# Reading a minibinder's interface with carbon monoxide dehydrogenase

The surface covered by this binder combined strands, loops and a helical stretch, with aromatic and aliphatic side chains lying beside charged ones. It belonged to a bacterial carbon monoxide dehydrogenase, possibly a single domain of it.

Target sequence: MVRHLGHRQQGRQRLTVTTLSLNAVTFVRRDPDRVFRDLHDPRTLLNCVPGATLMRLTGPGSFEARISFGLGPFRSEYKGKGRIVASDPLTRTASLDISGDPSVNLATVRVHMTMAIAERSGGSEIDMSFDIAMSERTWLLANGWLDPIACDLLDRTTRRLKQQLEEAPVMPLPPAA

The starting design was a three-helix minibinder of 63 residues: DPDARVVFGYLVLYALNASEGMNKKEKDKLFEELIKAFEKYVKKHGKSEKLIEDFKKKLEKLR

Here is the predicted structure of the unmutated complex.
Amino acid sequence: MVRHLGHRQQGRQRLTVTTLSLNAVTFVRRDPDRVFRDLHDPRTLLNCVPGATLMRLTGPGSFEARISFGLGPFRSEYKGKGRIVASDPLTRTASLDISGDPSVNLATVRVHMTMAIAERSGGSEIDMSFDIAMSERTWLLANGWLDPIACDLLDRTTRRLKQQLEEAPVMPLPPAA
Amino acid sequence: DPDARVVFGYLVLYALNASEGMNKKEKDKLFEELIKAFEKYVKKHGKSEKLIEDFKKKLEKLR
């Protein structure tokens, strides 16, 4: 779902931004507490994003990452920071803030992601919501092409997340005992 | 076609970033190279050739 929220100026950032809102739901054959725990590991999250590489951990639930994308010699790279900003294991909800600094003149991208994990027969349902903020200039120049790209990337990420959570043998979680 | 639209979008974003500050001649050369690269991608992977015309139109809007 795509929403135009209009223009807003904030004290820390004078620039006008436009927010694209997306949602994805997937089912995984893992218990919800394990899914919730695994989704707090930046390695799990970044392994699911095409072109992303963890650069370093910067604290509990905090990381720096690099995202490289493109075709052949026409490649772009963004460096960004991510941080878990809310987590409630009783409701199995969490929120993550991600911000990236482009290398040249492309607008700063900010993502606020929320996740909720619900118990279902045979596993867990993962509901993820994304608010993607960027400058109005970038939005206007893309002229609607960002929505299909963001949807396609989210779909690919969701599929990799399902596969990672169901099939990955090695997440460095200590045994509960 | 999700794969082709992702590649399309990555190349549009590259063009936006790389063309900043270029003169007209420099942009024309960059866009020609991007079109060639996208044409090769479309042909190699059997994607719709209509996407090439859409890509050319999009780059024209960035001039």
């Amino acid at each position: 779902m795509v929403r135009h929220l209009g223009h807003r100026q904030q004290g820390r950032q004078r620039l006008t931004v436009t927010t694209l809102s997306l949602n994805a739901v997937t089912f995984v054959r893992r218990d919800p507490d394990r899914v919730f725990r695994d989704l707090h590991d930046p390695r799990t999250l970044l392994n699911c994003v095409p072109g992303a590489t963890l650069m370093r951990l910067t604290g509990p639930g905090s990381f720096e990452a690099r995202i490289s994308f493109g075709l052949g010699p026409f490649r772009s790279e963004y460096k960004g920071k991510g941080r878990i900003v809310a987590s409630d294991p009783l409701t199995r909800t969490a929120s993550l803030d991600i911000s990236g600094d482009p290398s040249v003149n492309l607008a700063t991208v900010r993502v606020h992601m929320t996740m909720a994990i619900a118990e279902r027969s045979g596993g867990s349902e993962i509901d993820m919501s994304f608010d993607i903020a960027m400058s109005e200039r970038t939005w206007l120049l893309a002229n609607g092409w960002l929505d299909p790209i963001a949807c396609d990337l989210l779909d690919r990420t969701t599929r990799r997340l399902k596969q990672q959570l169901e099939e990955a043998p090695v997440m460095p979680l200590p045994p509960a005992a | 076609d999700p794969d082709a639209r992702v590649v399309f979008g990555y190349l549009v974003l590259y063009a936006l970033n790389a063309s900043e500050g270029m003169n007209k001649k420099e942009k024309d050369k960059l866009f020609e190279e991007l079109i060639k690269a996208f044409e090769k991608y479309v042909k190699k992977h059997g994607k719709s050739e209509k996407l090439i015309e859409d890509f050319k139109k999009k780059l024209e809007k960035l001039r």

The binder's first helix made most of the initial contacts, from Leu71 and Phe74 on the target's strands to Trp145 and Asp152 on its helical stretch. Below, every change is in the binder, and residues numbered above 63 belong to the target. Each round modified the best design so far, called the reference. All structures and verdicts came from computation, and no affinity was measured.

## 1. Val6Trp + Tyr14Leu + Glu20Leu

In the first helix, Val6 rested on Asp152 and Tyr14 on Phe74 and Arg75, while Glu20, in a loop, grazed Asn105. Predicted affinity was much lower. The variant could not be placed reliably, so crowding by tryptophan and loss of the tyrosine ring were only possible explanations.

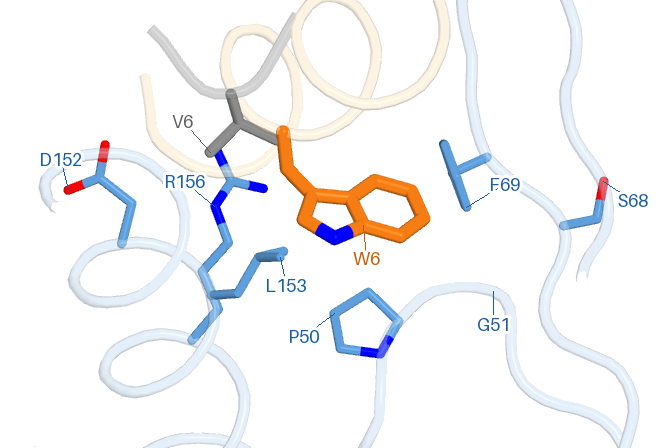
Val6Trp laid onto the earlier design's pose near Phe69, Asp152 and Arg156, with the old side chain gray, the new one orange and target residues blue. These views use one predicted model apiece and draw its polar contacts as dashes; only those that persist from model to model count as bonds in the text.

## 2. Arg5Lys + Lys58Asp

Arg5, in the first helix, skimmed Trp145, Pro148 and Ile149. Lys58, in the third, touched Trp145 and hydrogen-bonded to the backbone of Leu141. The pair was predicted to be harmless, with no real gain, and the reference stayed. Lys5 met Trp145 and Pro148, Asp58 hydrogen-bonded to Trp145, and binder Asp3 lost its salt bridge to Arg156. Gains and losses may have balanced.

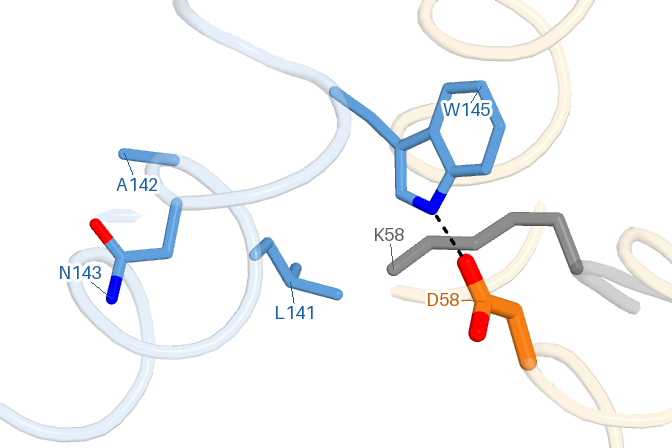
Lys58Asp beside Leu141, Ala142, Asn143 and Trp145.

## 3. Phe8His + Tyr10Asp + Tyr41Met

Phe8 lay against Trp145, Tyr10 against Phe69 and Gly70, and second-helix Tyr41 against Leu71. The variant was expected to be a weaker binder. Its position was uncertain, but putting polar groups where aromatic rings had covered nonpolar surface plausibly contributed.

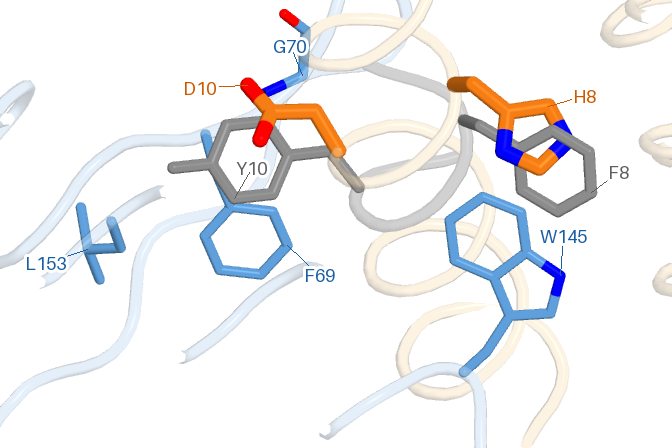
Tyr10Asp and Phe8His with Phe69, Gly70, Trp145 and Leu153.

## 4. Val7Ala + Leu13Phe

Along the first helix, Val7 touched Leu71, whereas Leu13 hardly reached Phe69 and Leu106. Predicted affinity was higher, and this became the reference. Ala7 kept Leu71, and Phe13 settled among Phe69, Ser76, Tyr78, Ala107, Leu146 and Ile149. Binder Tyr10 gained a hydrogen bond to Asp152, although Asp3 lost its salt bridge. The ring probably filled a pocket that leucine had underfilled, but neither change was tested alone.

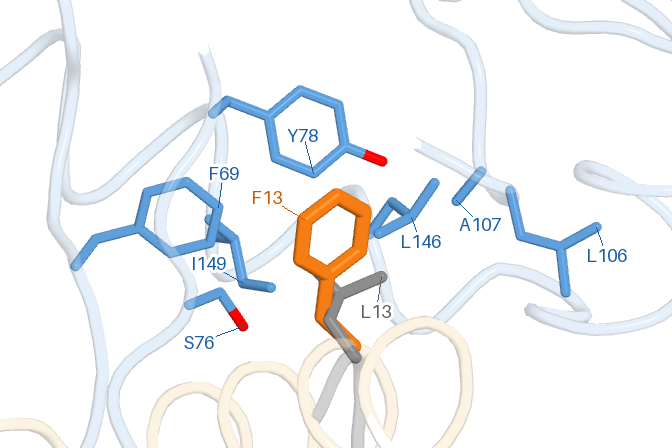
Leu13Phe among Phe69, Tyr78, Leu106, Leu146 and Ile149.

## 5. Leu11Val + Leu16Phe + Lys58Gln

In the first helix, Leu11 spanned Leu71 and Phe74, and Leu16 met Leu141. Lys58 touched Trp145 and bonded to the backbone of Leu141 and Ala142. These changes were predicted to be very harmful. Phe16 added Leu106, but Val11 lost Leu71, and Gln58 only brushed Trp145. Weakening the hold on both the strands and the helical stretch may have outweighed the addition.

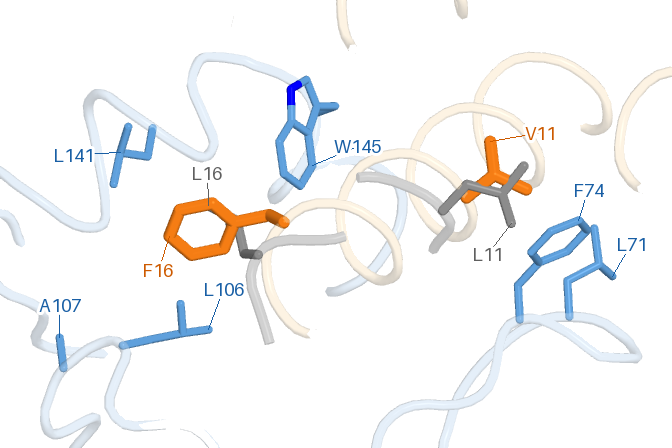
Leu16Phe and Leu11Val with Leu71, Phe74, Leu106 and Leu141.

## 6. Phe8Asn + Leu11Gln + Tyr41Asn

Phe8 contacted Trp145, Leu11 contacted Leu71 and Phe74, and Tyr41 also leaned on Leu71. A far weaker binder was expected, and no dependable pose emerged. Amides are costly to bury without hydrogen-bond partners, so they probably suited these greasy surfaces poorly.

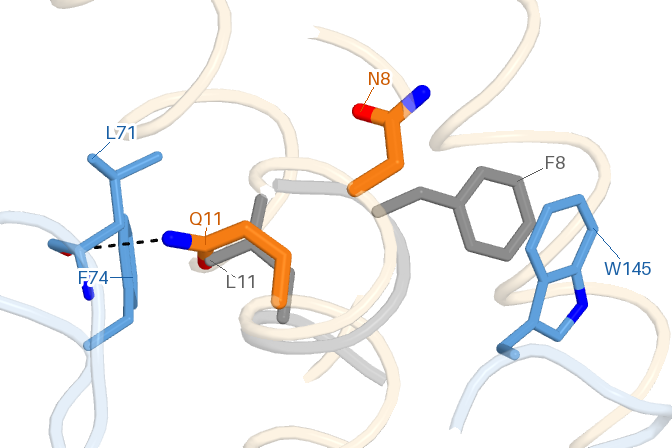
Leu11Gln and Phe8Asn near Leu71, Phe74 and Trp145.

## 7. Tyr10Leu + Glu20His + Ala37Met

Tyr10 covered Phe69, Gly70 and Ile149 and hydrogen-bonded to Asp152 and Arg156. Glu20 touched Leu106, and Ala37, in the second helix, touched Phe74. Predicted affinity was essentially unchanged, so the reference was retained. Leu10 preserved the nonpolar contacts without the hydrogen bonds, His20 stayed on Leu106, and Met37 added Leu71. Either tyrosine's hydroxyl mattered little or another change compensated.

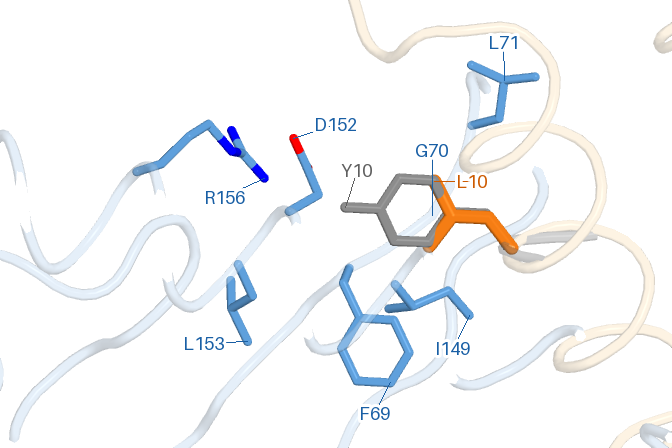
Tyr10Leu near Phe69, Gly70, Ile149, Asp152 and Arg156.

## 8. Ala7Glu + Gly9Asp + Tyr10Asn

Ala7 met Leu71, neighbouring Gly9 lay just within reach of Trp145 and Ile149, and Tyr10 linked Phe69 and Gly70 to the helical stretch. Predicted affinity fell sharply. With no trustworthy placement, the cause remained a guess: the new acids would have faced hydrophobic residues, and asparagine offered little nonpolar cover.

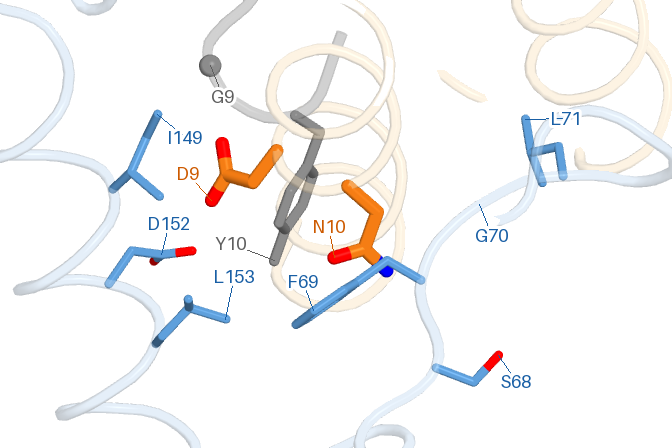
Tyr10Asn and Gly9Asp with Phe69, Gly70, Ile149 and Asp152.

## 9. Tyr14Trp + Asn17Asp

Tyr14 lay along Phe74 and Arg75, while Asn17, a helical turn away, lightly touched Tyr78 and residues Asn105 to Ala107. The pair was predicted to be strongly harmful. Yet Trp14 kept the same partners, and Asp17 met Leu106 and hydrogen-bonded to Ser103. Binder Ala7 lost Leu71, but the contacts did not explain so large a drop.

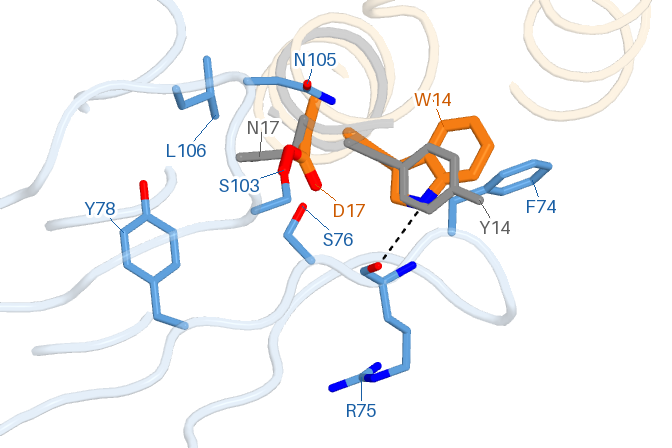
Asn17Asp and Tyr14Trp near Phe74, Arg75, Ser103 and Leu106.

## 10. Asn17Glu + Ala37Tyr

Asn17 still had only glancing contacts around Tyr78 and Leu106, and Ala37 touched just Phe74. The result was expected to be a stronger binder and became the reference. Glu17 reached Tyr78, Pro102 and Leu106 and hydrogen-bonded to Ser103, while Tyr37 spread over Leu71, Pro73 and Phe74. Glutamate's reach and tyrosine's broad ring could each have helped. The bond alone seemed insufficient, since Asp17 had made it too.

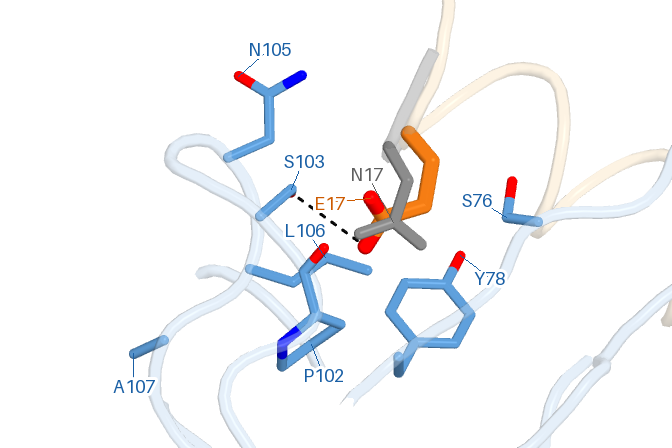
Asn17Glu with Tyr78, Pro102, Ser103 and Leu106.

## 11. Arg5Gly + Tyr14Met

Arg5 made faint contact with Trp145 and Pro148, and Tyr14 still lay on Phe74 and Arg75. Here predicted affinity was far lower. The binder adopted a different pose, with Met14 on Phe69, Leu71 and Phe74, and Gly5 grazing the target's Pro50 and Leu153. Losing the ring may have removed an anchor, and glycine may have loosened the helix.

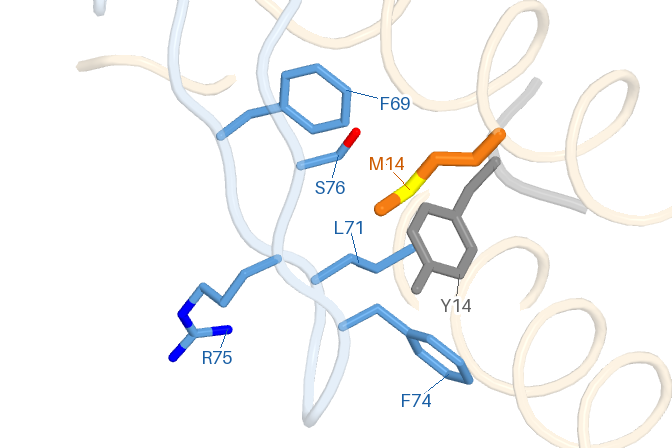
Tyr14Met among Phe69, Leu71, Phe74 and Arg75.

## 12. Gly9Ala + Val12Ala + Glu20Ile

Gly9 scarcely met Trp145 and Ile149, Val12 in the same helix had no consistent target partner, and Glu20 touched Asn105. The combination was predicted to be helpful and was carried forward. Ala9 nestled against Trp145, Pro148 and Ile149, Ala12 met Trp145, and Ile20 remained on Asn105. Alanine favors helices, and its methyl groups probably allowed a close fit here, though their contribution was not isolated.

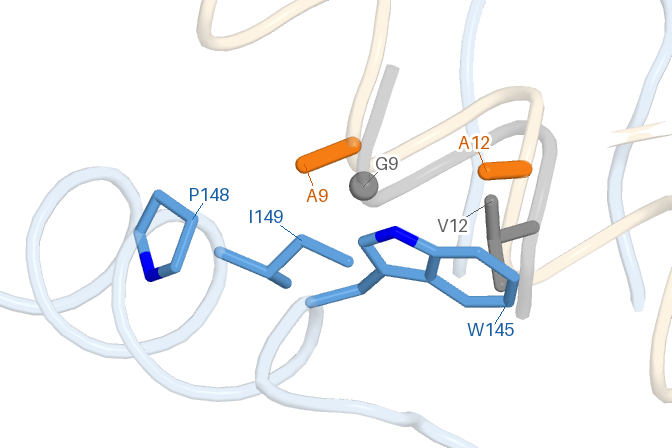
Gly9Ala and Val12Ala beside Trp145, Pro148 and Ile149.

## 13. Ala9Leu + Glu33Asp

Ala9 sat against Trp145, Pro148 and Ile149, while second-helix Glu33 brushed Phe74. This variant was expected to be a much weaker binder. Asp33 touched Phe74, and Leu9 kept Trp145 and Ile149 but lost Pro148. Leucine may have been too bulky for the gap, although aspartate could also have destabilized its helix.

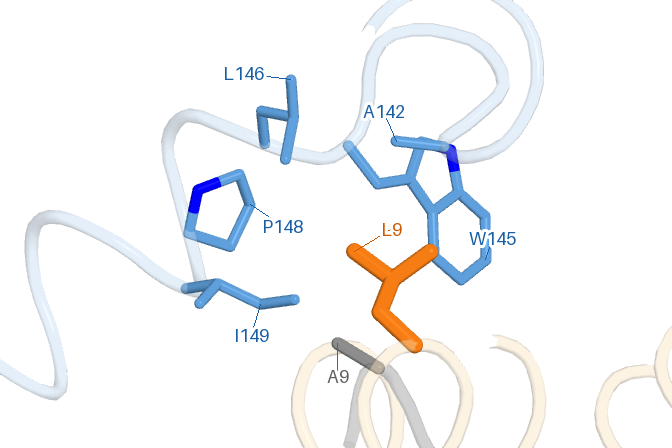
Ala9Leu near Trp145, Leu146, Pro148 and Ile149.

## 14. Val6Ala + Phe8Leu + Lys58Asp

Val6 touched Asp152, Phe8 now only skimmed Trp145, and Lys58 rested on that same tryptophan. Predicted affinity rose, making this the reference. Ala6 kept Asp152, Leu8 had no regular target partner, and Asp58 both touched and hydrogen-bonded to Trp145, whose ring NH suits a carboxylate. Binder Ala7 regained Leu71. Asp58 had brought no net gain alongside Lys5 in round 2, so the benefit may have depended on the other changes or the newer background.

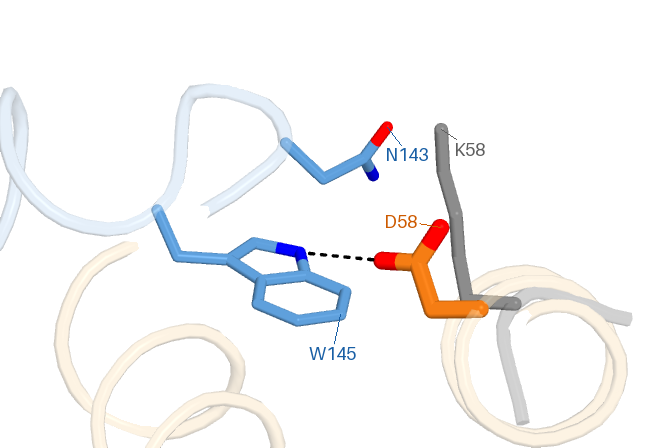
Lys58Asp with Asn143 and Trp145.

## 15. Leu11Val + Ala12Pro + Leu34Ile

Leu11 bridged Leu71 and Phe74, Ala12 met Trp145, and second-helix Leu34 lay on Phe74. Together the changes were predicted to be severely harmful. Pro12 and Ile34 retained their partners, but Val11 lost Phe74 and binder Ala9 lost Trp145. Valine again seemed too short to span both target residues, and proline likely distorted the main binding helix.

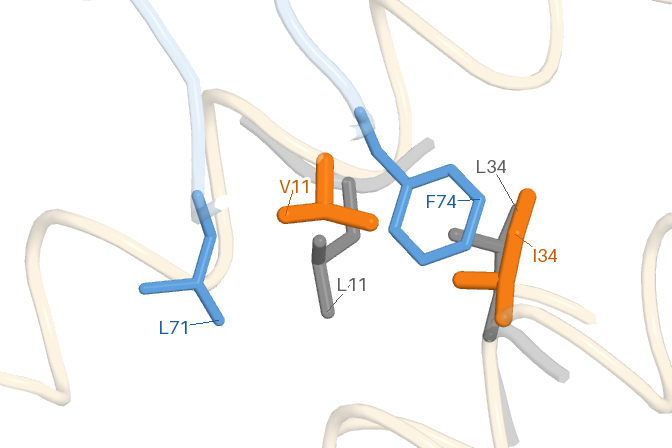
Leu11Val and Leu34Ile beside Leu71 and Phe74.

## 16. Leu11Tyr + Leu34Val

Both leucines contacted Phe74, with Leu11 also reaching Leu71. Predicted affinity was lower. The new side chains kept those partners, but binder Ala7, Tyr37 and Tyr41 all lost Leu71. The larger Tyr11 may have pushed its neighbours away, though a part for Val34 could not be excluded.

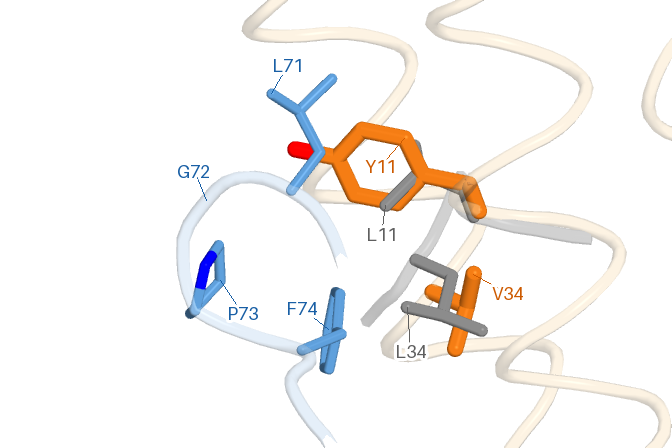
Leu11Tyr and Leu34Val with Leu71, Gly72, Pro73 and Phe74.

## 17. Leu11Lys + Ala12Arg + Glu17Asn

Leu11 lay across Leu71 and Phe74, and Ala12 against Trp145. Glu17 by now touched Val104 and hydrogen-bonded to Ser76. The expectation was a far weaker binder, and its placement was unresolved. Long, charged side chains at close nonpolar contacts were a likely burden.

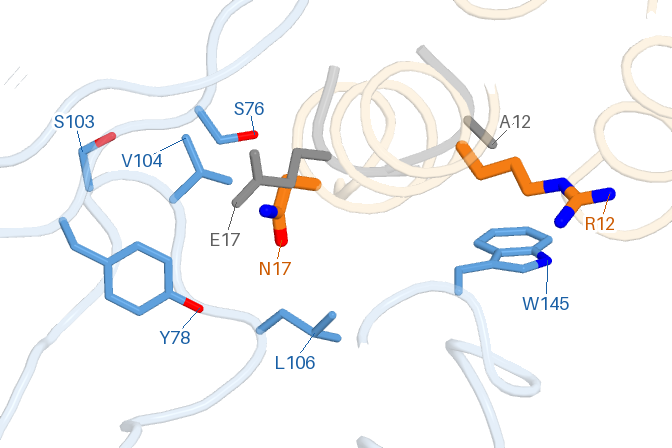
Glu17Asn and Ala12Arg near Ser76, Val104, Leu106 and Trp145.

## What the target wants from a binder

The best design came from round 14 and carried the changes of rounds 4, 10, 12 and 14. Its predicted affinity was much higher than the starting design's, and its interface was modelled with confidence.

Final sequence: DPDARAALAYLAFYALEASIGMNKKEKDKLFEELIKYFEKYVKKHGKSEKLIEDFKKDLEKLR

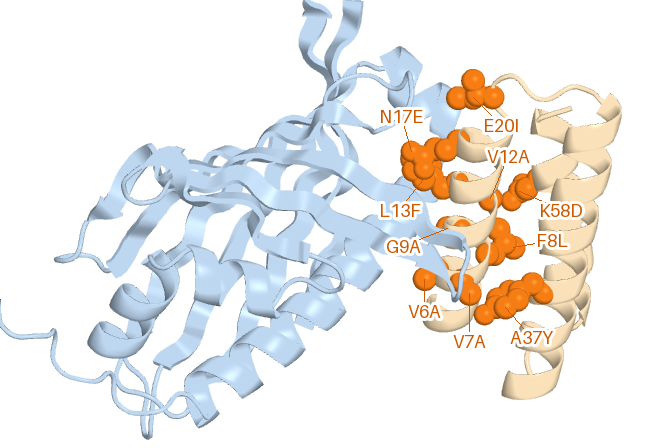
The whole final complex, with the target pale blue, the binder pale orange and side chains that differ from the start as orange spheres.

Because changes always came in groups, preferences at single positions were inferences. The predictions favored a first helix with large side chains where the target left room: Phe13 in the pocket lined by Phe69, Tyr78, Leu146 and Ile149, Leu11 across Leu71 and Phe74, and Tyr14 along Phe74 and Arg75. Position 10 appeared to need nonpolar bulk over Phe69, from tyrosine or leucine. At close approaches they favored alanine, at binder positions 9 and 12 against Trp145, position 6 by Asp152 and position 7 by Leu71.

Around this core, the favored design used Leu34, Tyr37 and Tyr41 to enclose the target's Leu71 and Phe74 region, with Glu17 and Asp58 accepting hydrogen bonds from Ser76 and Trp145. The predictions disfavored combinations that put polar or charged groups on the hydrophobic core, bulk at position 9, or proline or an added glycine in the first helix. They also favored leaving binder Leu11 and Tyr14 alone, since every variant replacing either had lower predicted affinity.